The target was an RND transporter from an unclassified betaproteobacterium, and the stretch used here may be only one domain of it. Transporters of this family help Gram-negative bacteria move compounds across their membranes.

Target: MTATIAAFAFLVLASGSIHGAEGEAHKGQGTVNRVDANAGKVNLTHGPISSLKWPGMTMDFAVKDKQGLAKLKAGQKVEFKVAEQGKGQYVITEIAPVK

The binder was a nanobody, a single antibody domain that usually grips its target through three loops, CDR1, CDR2 and CDR3.

Starting binder: QVQLVESGGGLVQAGGSLRLSCAASRSDFFVLRYGWYRQAPGKQRELVADIQSNGRTDYADSVKGRFTIARDNAKNTAYLQMNSLKPEDTAVYYCNAIDPGRPGEQLWGQGTQVTVSS

Co-folded model of the target and the binder:
């Protein structure tokens, strides 16, 4: 009798996964101010990112795939995705020119 | 050029409440993350609570259920509501923020003393 109740409690109380996965990707758009392709960094002035409650602002970003920076230059308009990689730490996971 | 100013510390009896404020000095500056840290004499500085730009919060186990962090982005201010205070909460409380122009570096306030008497 008591063993059956324990089995039910065990199933109901199973915790969700605790992995250090990257946060949800958030879309943004903006203009490149400068690129450091060797360091894998870009400075952007971007519009609001409502999913993060960010206003338009100028920000330095690390970029996950440095090769995506090779075709960018100052003045280039871009679309990008950003994810939280640590508390208050954000990394661009995708970035591409737009017309 | 952004400064953080803590206020709201003081002396309080055990079981009491205090509300700390952390104001950023510029309104044209957006804080990616606020954190509250504390340091008791002879101990290492420890994270108490933090809050992200979208309002997501995290707490140290020792304060869960008693402390609440909040932010008001229009005022560039973070708050720490501290309820059911214990003598072991006695510490200097520091505000911390992440600047979007320098996200690898953190800004720190000067600290505000919280003393909880038995």
């Amino acid at each position: 009798m008591t063993a059956t109740i324990a089995a039910f409690a065990f199933l109901v109380l199973a915790s969700g996964s605790i992995h250090g996965a990257e946060g949800e990707a958030h879309k943004g758009q903006g203009t490149v101010n400068r690129v450091d392709a060797n360091a894998g960094k870009v400075n952007l002035t971007h519009g609001p990112i409502s999913s993060l409650k960010w206003p338009g602002m100028t920000m330095d970003f690390a970029v996950k795939d440095k090769q995506g920076l090779a075709k960018l230059k100052a003045g280039q308009k871009v679309e990008f995705k950003v994810a939280e990689q640590g508390k208050g730490q954000y990394v661009i996971t995708e970035i591409a020119p737009v017309k | 050029q952004v400064q953080l100013v803590e206020s709201g510390g003081g002396l309080v009896q055990a079981g009491g409440s205090l509300r700390l404020s952390c104001a950023a000095s510029r309104s044209d500056f957006f804080v990616l993350r606020y954190g509250w840290y504390r340091q008791a004499p002879g101990k290492q500085r420890e994270l108490v609570a933090d809050i992200q730009s979208n309002g997501r919060t995290d707490y140290a186990d020792s304060v869960k259920g008693r402390f609440t962090i909040a932010r008001d982005n229009a005022k560039n201010t973070a708050y720490l509501q501290m309820n059911s205070l214990k003598p072991e909460d006695t510490a200097v409380y520091y505000c911390n923020a992440i600047d979007p122009g320098r996200p690898g570096e953190q800004l720190w306030g000067q600290g505000t003393q919280v003393t909880v008497s038995s």

Residues are counted straight along each chain as shown, not by an antibody numbering scheme. Nothing in these notes was made or tested in a laboratory: the structures and the effects on binding are all computed.

In the starting model, CDR1 placed the binder's Phe30 against the target's Trp54, Pro55 and Met57, and its Leu32 against Trp54 and Met59. CDR2 brought Asp50 and Asp58 to the target's Lys87, each forming a salt bridge, while Ser53 and Asn54 sat by Leu52. CDR3 laid Ile98 on Gly88, Pro100 on Met57 and Met59, and Pro103 on Asp60. The site was therefore mixed, with a greasy, aromatic side and a charged side. Each mutant below was compared with the template, meaning the best design so far.

The first mutant was S53I+I98T. In the template, the binder's Ser53 hydrogen-bonded to the target's Trp54 and to the backbone of Leu52, and Ile98 packed on Gly88. The pair was predicted to be strongly damaging, and the template stayed. The model gave no trustworthy placement for the mutant, so its new contacts are unknown. A likely factor is that isoleucine cannot make the hydrogen bonds serine made, though the two edits were not separated.

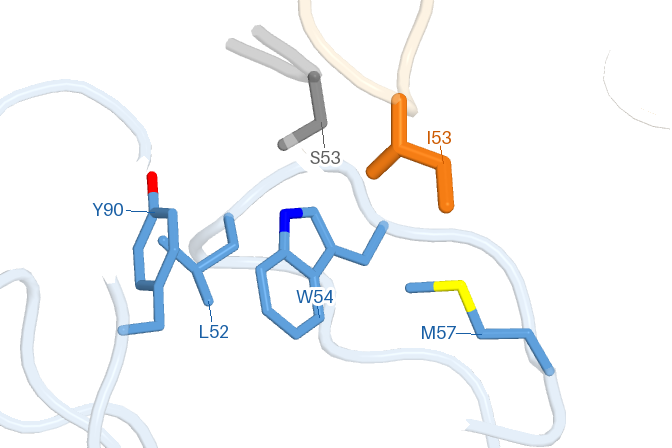
Close-up of S53I, with the old side chain gray, the new one orange and the target's Leu52, Trp54, Met57 and Tyr90 blue. The close-ups each come from a single predicted structure, whose polar contacts are dashed; only those that persist from model to model count as bonds in the text.

Next came D99L, in CDR3. The binder's Asp99 had no steady contact with the target. Predicted affinity was lower, and the edit was dropped. With no reliable pose for the mutant and no contact to lose, the interface does not explain the result.

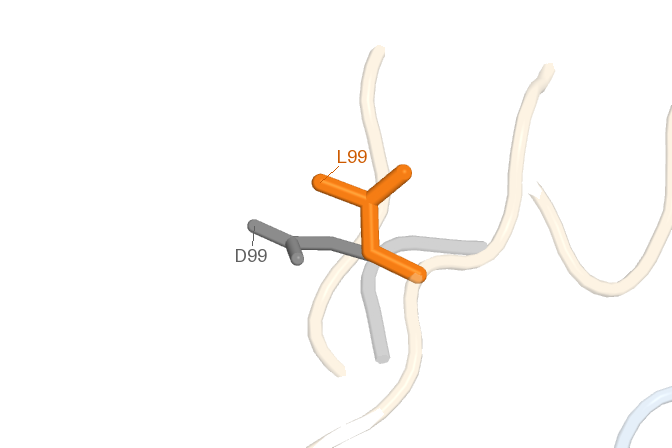
Close-up of D99L, laid onto the earlier design's pose, with no target residue close enough to be drawn.

The D50Y+I98H mutant changed both sides of the Lys87–Gly88 corner. The binder's Asp50 had packed on Lys87 and formed a salt bridge with it, and Ile98 had covered Gly88. This mutant was predicted to bind more weakly, so the template was kept. Its pose was not reliable either. Tyrosine carries no negative charge to pair with Lys87, which may have contributed, but the pair alone cannot say which edit mattered.

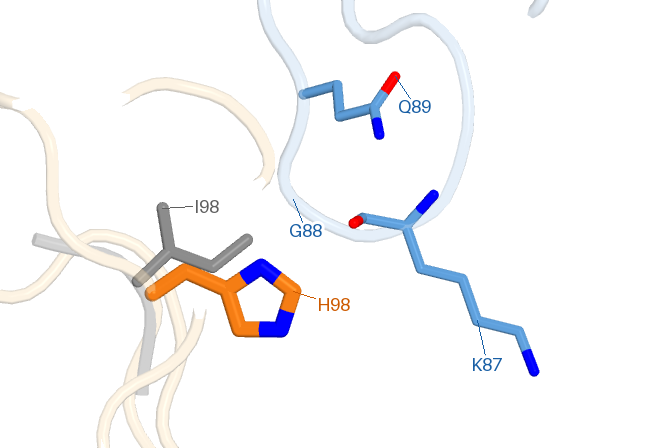
Close-up of I98H, with the target's Lys87, Gly88 and Gln89.

F30I+P103Y touched two distant parts of the interface. The binder's Phe30 had packed on the target's Trp54, Pro55 and Met57; Pro103 had packed on Asp60, and its backbone had hydrogen-bonded to Gln89. The predicted effect was negative, and large, so neither edit was carried forward. No dependable model showed where the new side chains went. Isoleucine lacks the aromatic ring that phenylalanine offered to Trp54, a plausible part of the loss.

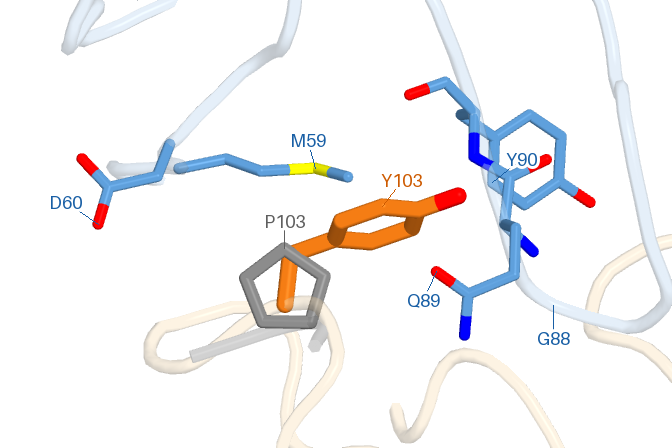
Close-up of P103Y, laid onto the earlier design's pose, with the target's Met59, Asp60, Gly88, Gln89 and Tyr90.

L32Y was a single edit in CDR1, where the binder's Leu32 had packed on the target's Trp54 and Met59. It was predicted to be damaging, and leucine stayed in the template. The mutant's contacts could not be modelled with confidence. Tyrosine is bulkier and more polar than leucine, and either property may have suited this greasy spot less well.

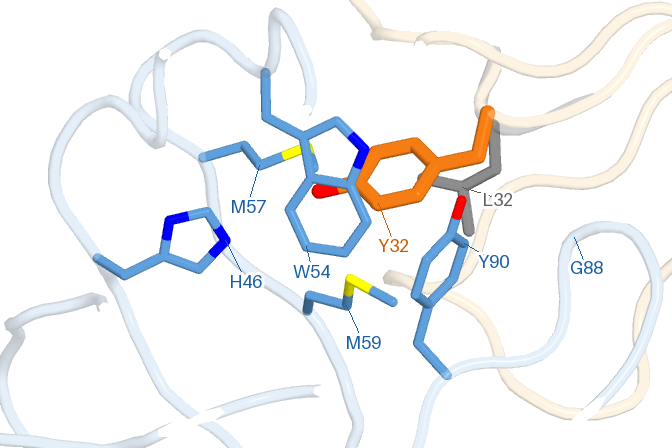
Close-up of L32Y, laid onto the earlier design's pose, with the target's His46, Trp54, Met57, Met59, Gly88 and Tyr90.

I98H now appeared by itself, again replacing the isoleucine that packed on the target's Gly88. Tighter binding was not predicted; the mutant came out weaker, and the template was unchanged. This showed that I98H was unfavorable without D50Y, although the share of D50Y in the earlier pair remained open. Again there was no firm pose. Histidine is more polar than isoleucine, which probably made it a poorer cover here.

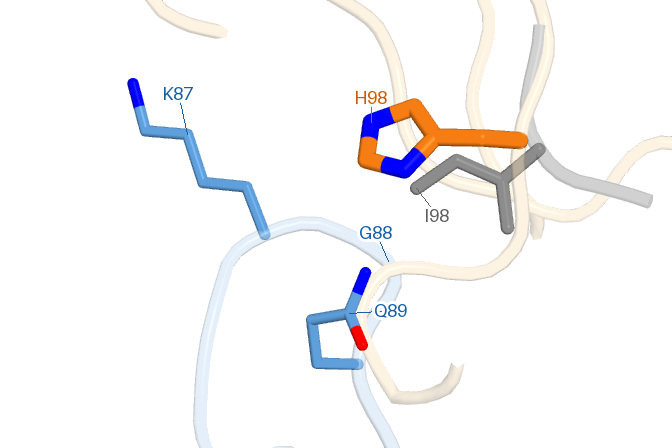
Close-up of I98H as a single edit, laid onto the earlier design's pose, with the target's Lys87, Gly88 and Gln89.

D58N changed little but charge. The binder's Asp58 had packed on the target's Lys87 and formed a salt bridge with it. The mutant was predicted to bind more weakly and was set aside. Its own contacts could not be placed reliably, but asparagine is close to aspartate in size and neutral, so the lost charge is the natural suspect.

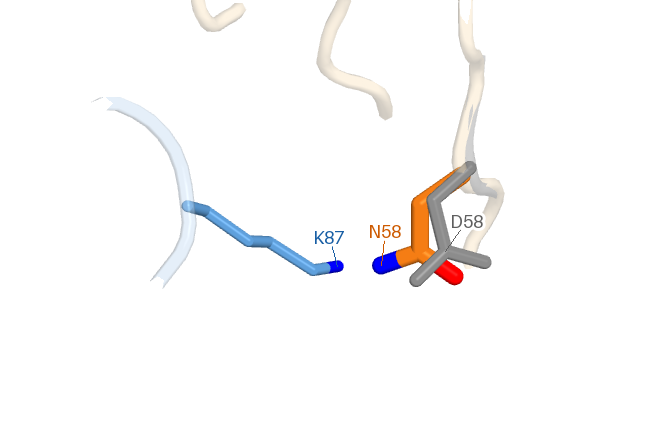
Close-up of D58N, laid onto the earlier design's pose, with the target's Lys87.

N54I+D99L combined a CDR2 edit with the CDR3 edit already seen alone. The binder's Asn54 had packed on the target's Leu52, and Asp99 had touched nothing steadily. Predicted affinity was higher, and this mutant became the new template. Ile54 still packed on Leu52, and Leu99 still had no steady contact. The pose shifted: the binder's Leu32 gained packing on Tyr90, while Asp50 lost its packing on Lys87. A greasy isoleucine probably suits Leu52 better than a polar asparagine. D99L alone had been unfavorable, so it does not account for the gain by itself, but N54I was never tried without it.

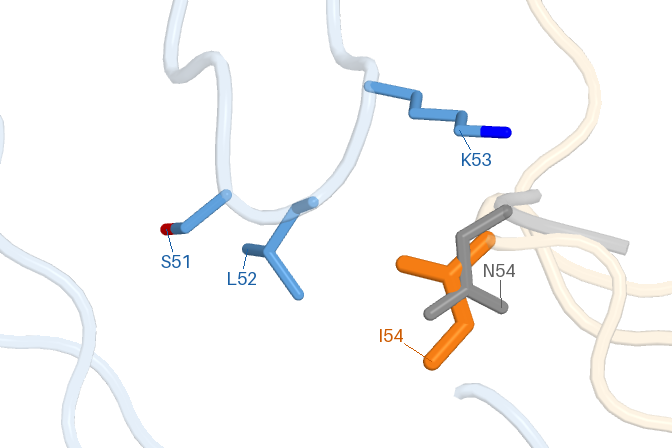
Close-up of N54I, with the old binder laid onto the new pose and the target's Ser51, Leu52 and Lys53.

S53G was tried on that new template, where the binder's Ser53 still hydrogen-bonded to the target's Trp54 and the backbone of Leu52. The edit was predicted to be damaging, and serine was retained. Gly53 only grazed Leu52 and Lys53. Elsewhere, Gln52 gained a hydrogen bond to Glu84, but Leu32 lost its packing on Tyr90. Glycine has no side chain with which to replace serine's hydrogen bonds, which likely outweighed the gain.

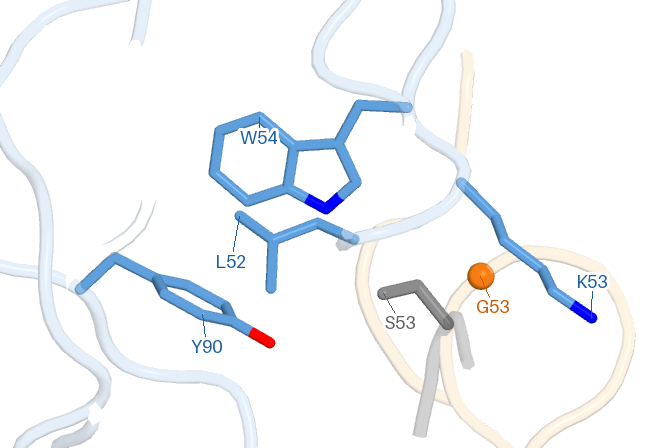
Close-up of S53G, with the target's Leu52, Lys53, Trp54 and Tyr90.

S53T+P103G kept a hydroxyl at position 53 but stripped the side chain from position 103, where the binder's Pro103 now packed on the target's Asp60 and Phe61. The pair was predicted to bind more weakly, so the template stood. Thr53 kept both of serine's hydrogen bonds and added packing on Trp54. Gly103 lost the packing but made a backbone hydrogen bond to Asp60. The contacts point toward position 103 as the weak spot, since glycine offers less surface, but the edits were not tested apart.

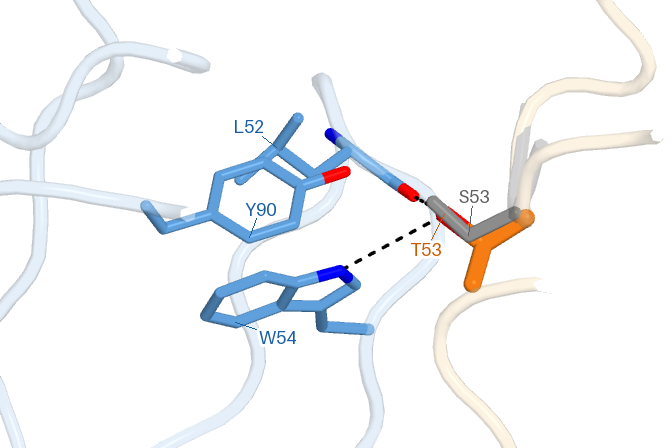
Close-up of S53T, with the target's Leu52, Trp54 and Tyr90.

D58L+I98A returned to two familiar positions. In this template the binder's Asp58 merely brushed the target's His19, while Ile98 still packed on Gly88. The predicted effect was strongly negative, and the mutant was discarded. The binder settled in a different pose, with neither new residue in steady contact. Alanine is much smaller than isoleucine and may have covered Gly88 too poorly, but the changed pose and the paired edit blur the cause.

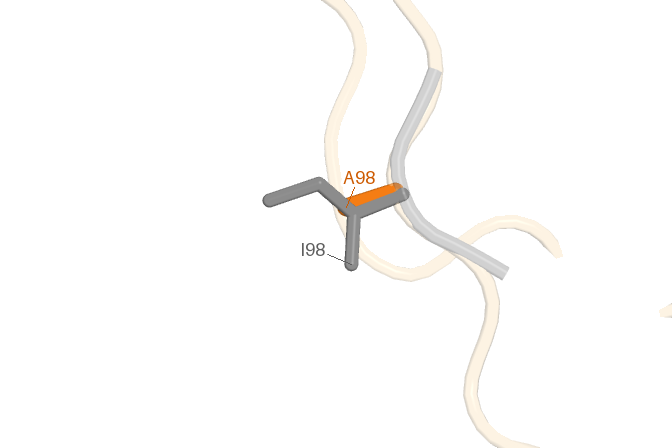
Close-up of I98A, with the old binder laid onto the new pose and no target residue close enough to be drawn.

I54V+D58S trimmed the binder's Ile54, which packed on the target's Leu52, and again replaced Asp58, which touched His19 only lightly. Predicted affinity was far lower, and the template kept both residues. No pose could be trusted. Serine, like the asparagine and leucine tried before it, removes the negative charge at 58, a plausible common thread, though valine's smaller size may also have counted.

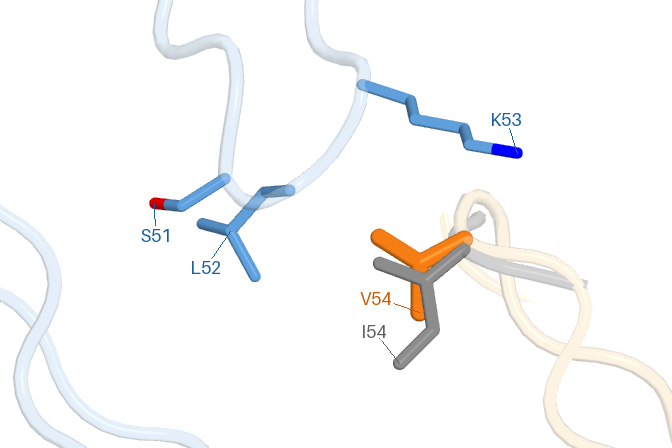
Close-up of I54V, laid onto the earlier design's pose, with the target's Ser51, Leu52 and Lys53.

Q52D+S53T edited neighbors in CDR2. The binder's Gln52 had hydrogen-bonded to the backbone of the target's Gly88, and Ser53 to Trp54 and the backbone of Leu52. The pair was predicted to be advantageous and became the template. Thr53 kept the bond to Leu52 and packed on Trp54, but lost its hydrogen bond there. Asp52 lay near Glu84, a like charge and so no obvious asset. In the shifted pose the binder's Arg33 gave up packing on Gly88 for a salt bridge with Glu84, Asp50 regained packing on Lys87, and Ile54 reached Lys53. The new salt bridge may explain part of the gain, which cannot be divided between the edits.

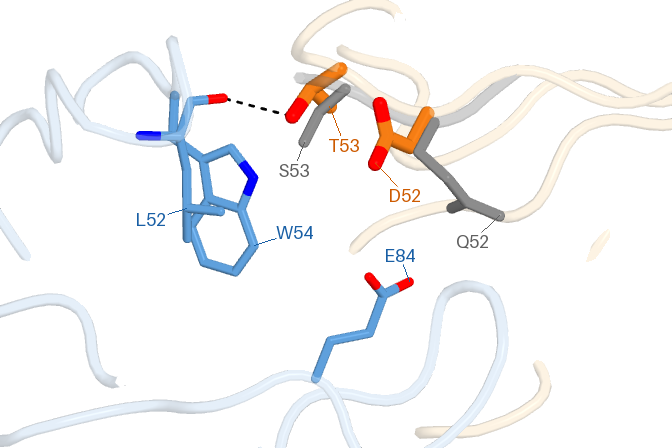
Close-up of Q52D and S53T, with the old binder laid onto the new pose and the target's Leu52, Trp54 and Glu84.

T53S+G101Y reversed one recent edit and added a large side chain in CDR3. The binder's Thr53 bonded to the backbone of Leu52 and packed on Trp54; Gly101 shared a backbone-to-backbone hydrogen bond with the target's Asp60. The pair was predicted to be tolerated, with essentially no change, and the template was not replaced. Ser53 recovered the hydrogen bond to Trp54 but not the packing. Tyr101 only skimmed Thr58 and Asp60, while the binder's Pro100 took over the backbone bond to Asp60 and Leu32 gained packing on Met59. Gains and losses seem to have roughly cancelled.

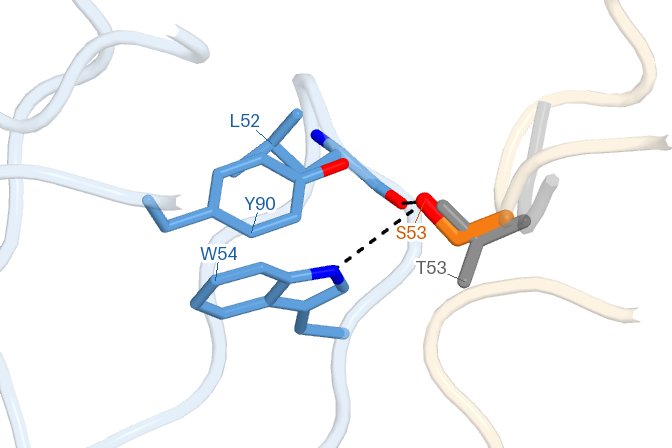
Close-up of T53S, with the target's Leu52, Trp54 and Tyr90.

P100A was a single edit in CDR3, where the binder's Pro100 packed on the target's Met57 and Met59. It was predicted to bind more tightly, and Ala100 entered the template. The alanine packed on the same two methionines, so the listed contacts do not explain the improvement.

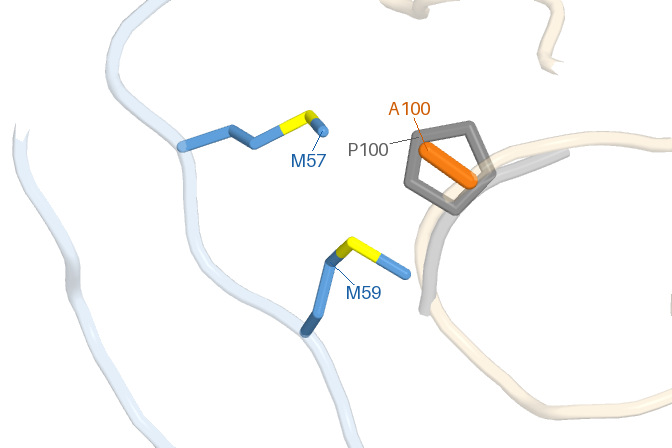
Close-up of P100A, with the target's Met57 and Met59.

L32A+G101N shrank one contact and enlarged another. The binder's Leu32 packed on the target's Trp54 and Tyr90, and Gly101 held its backbone bond to Asp60. The mutant was predicted to bind far more weakly, and the template survived. Asn101 actually gained a good deal: packing on Met59 and Tyr90, side-chain hydrogen bonds to the backbones of Asp60 and Tyr90, and a backbone-to-backbone bond with Gly88. The binder's Asn73 also bonded to the backbone of Lys53, and Ala100 packed on Tyr90. But Ala32 barely reached Gly88 and Tyr90, and the shifted pose lost the salt bridges from Arg33 to Glu84 and from Asp50 to Lys87, along with Asp50's packing. Those losses probably outweighed the new contacts, though neither edit was isolated.

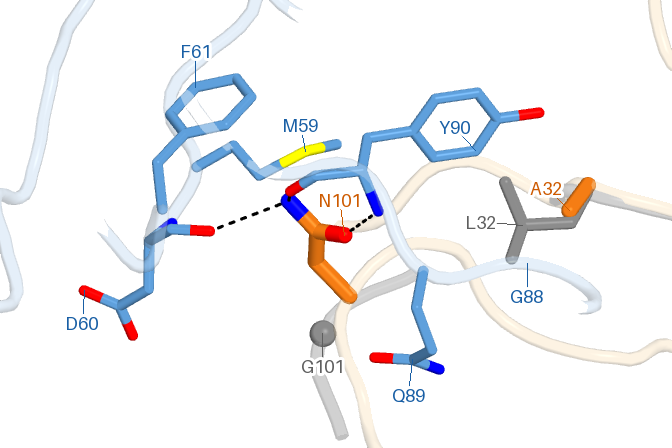
Close-up of L32A and G101N, with the old binder laid onto the new pose and the target's Met59, Asp60, Phe61, Gly88, Gln89 and Tyr90.

The best design overall was thus the P100A mutant, which carried N54I+D99L+Q52D+S53T+P100A relative to the start. Its predicted affinity was far higher than the starting binder's, and its interface was modelled with confidence.

Final binder: QVQLVESGGGLVQAGGSLRLSCAASRSDFFVLRYGWYRQAPGKQRELVADIDTIGRTDYADSVKGRFTIARDNAKNTAYLQMNSLKPEDTAVYYCNAILAGRPGEQLWGQGTQVTVSS

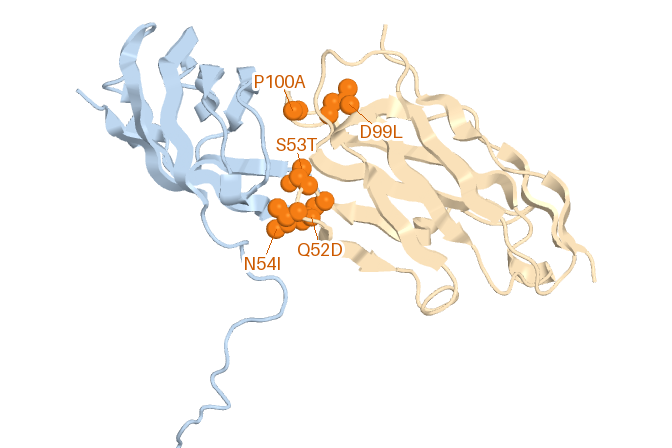
The whole final complex, with the target pale blue, the binder pale orange and the side chains that differ from the start shown as orange spheres.

What did this target want from a binder? On the greasy side, the predictions favored Phe30 and Leu32 against the target's Trp54 and its neighbors. Tyrosine at 32 was unfavorable alone; the evidence against alanine there, and against isoleucine at 30, came from pairs. Position 98 favored isoleucine over Gly88: histidine failed alone, threonine and alanine in pairs. On the charged side, the predictions favored acids at 50 and 58 near Lys87, most clearly at 58, where asparagine alone was unfavorable. Arg33, never edited, paired with Glu84 in the final model.

Position 53 favored a small side chain with a hydroxyl. Glycine was worse alone and isoleucine in a pair, while the choice between serine and threonine stayed open. Isoleucine looked suitable at 54, beside Leu52, but arrived with D99L. Alanine was favored over proline at 100, for reasons the contacts do not show. Glycine at 101 and proline at 103 were the safer choices, on paired evidence only. Asp52 came with S53T and sat near Glu84, so its own value is unknown. Above all, the predictions advised against giving up charge beside Lys87 or greasy cover over Trp54 and Gly88, even when an edit promised new contacts elsewhere.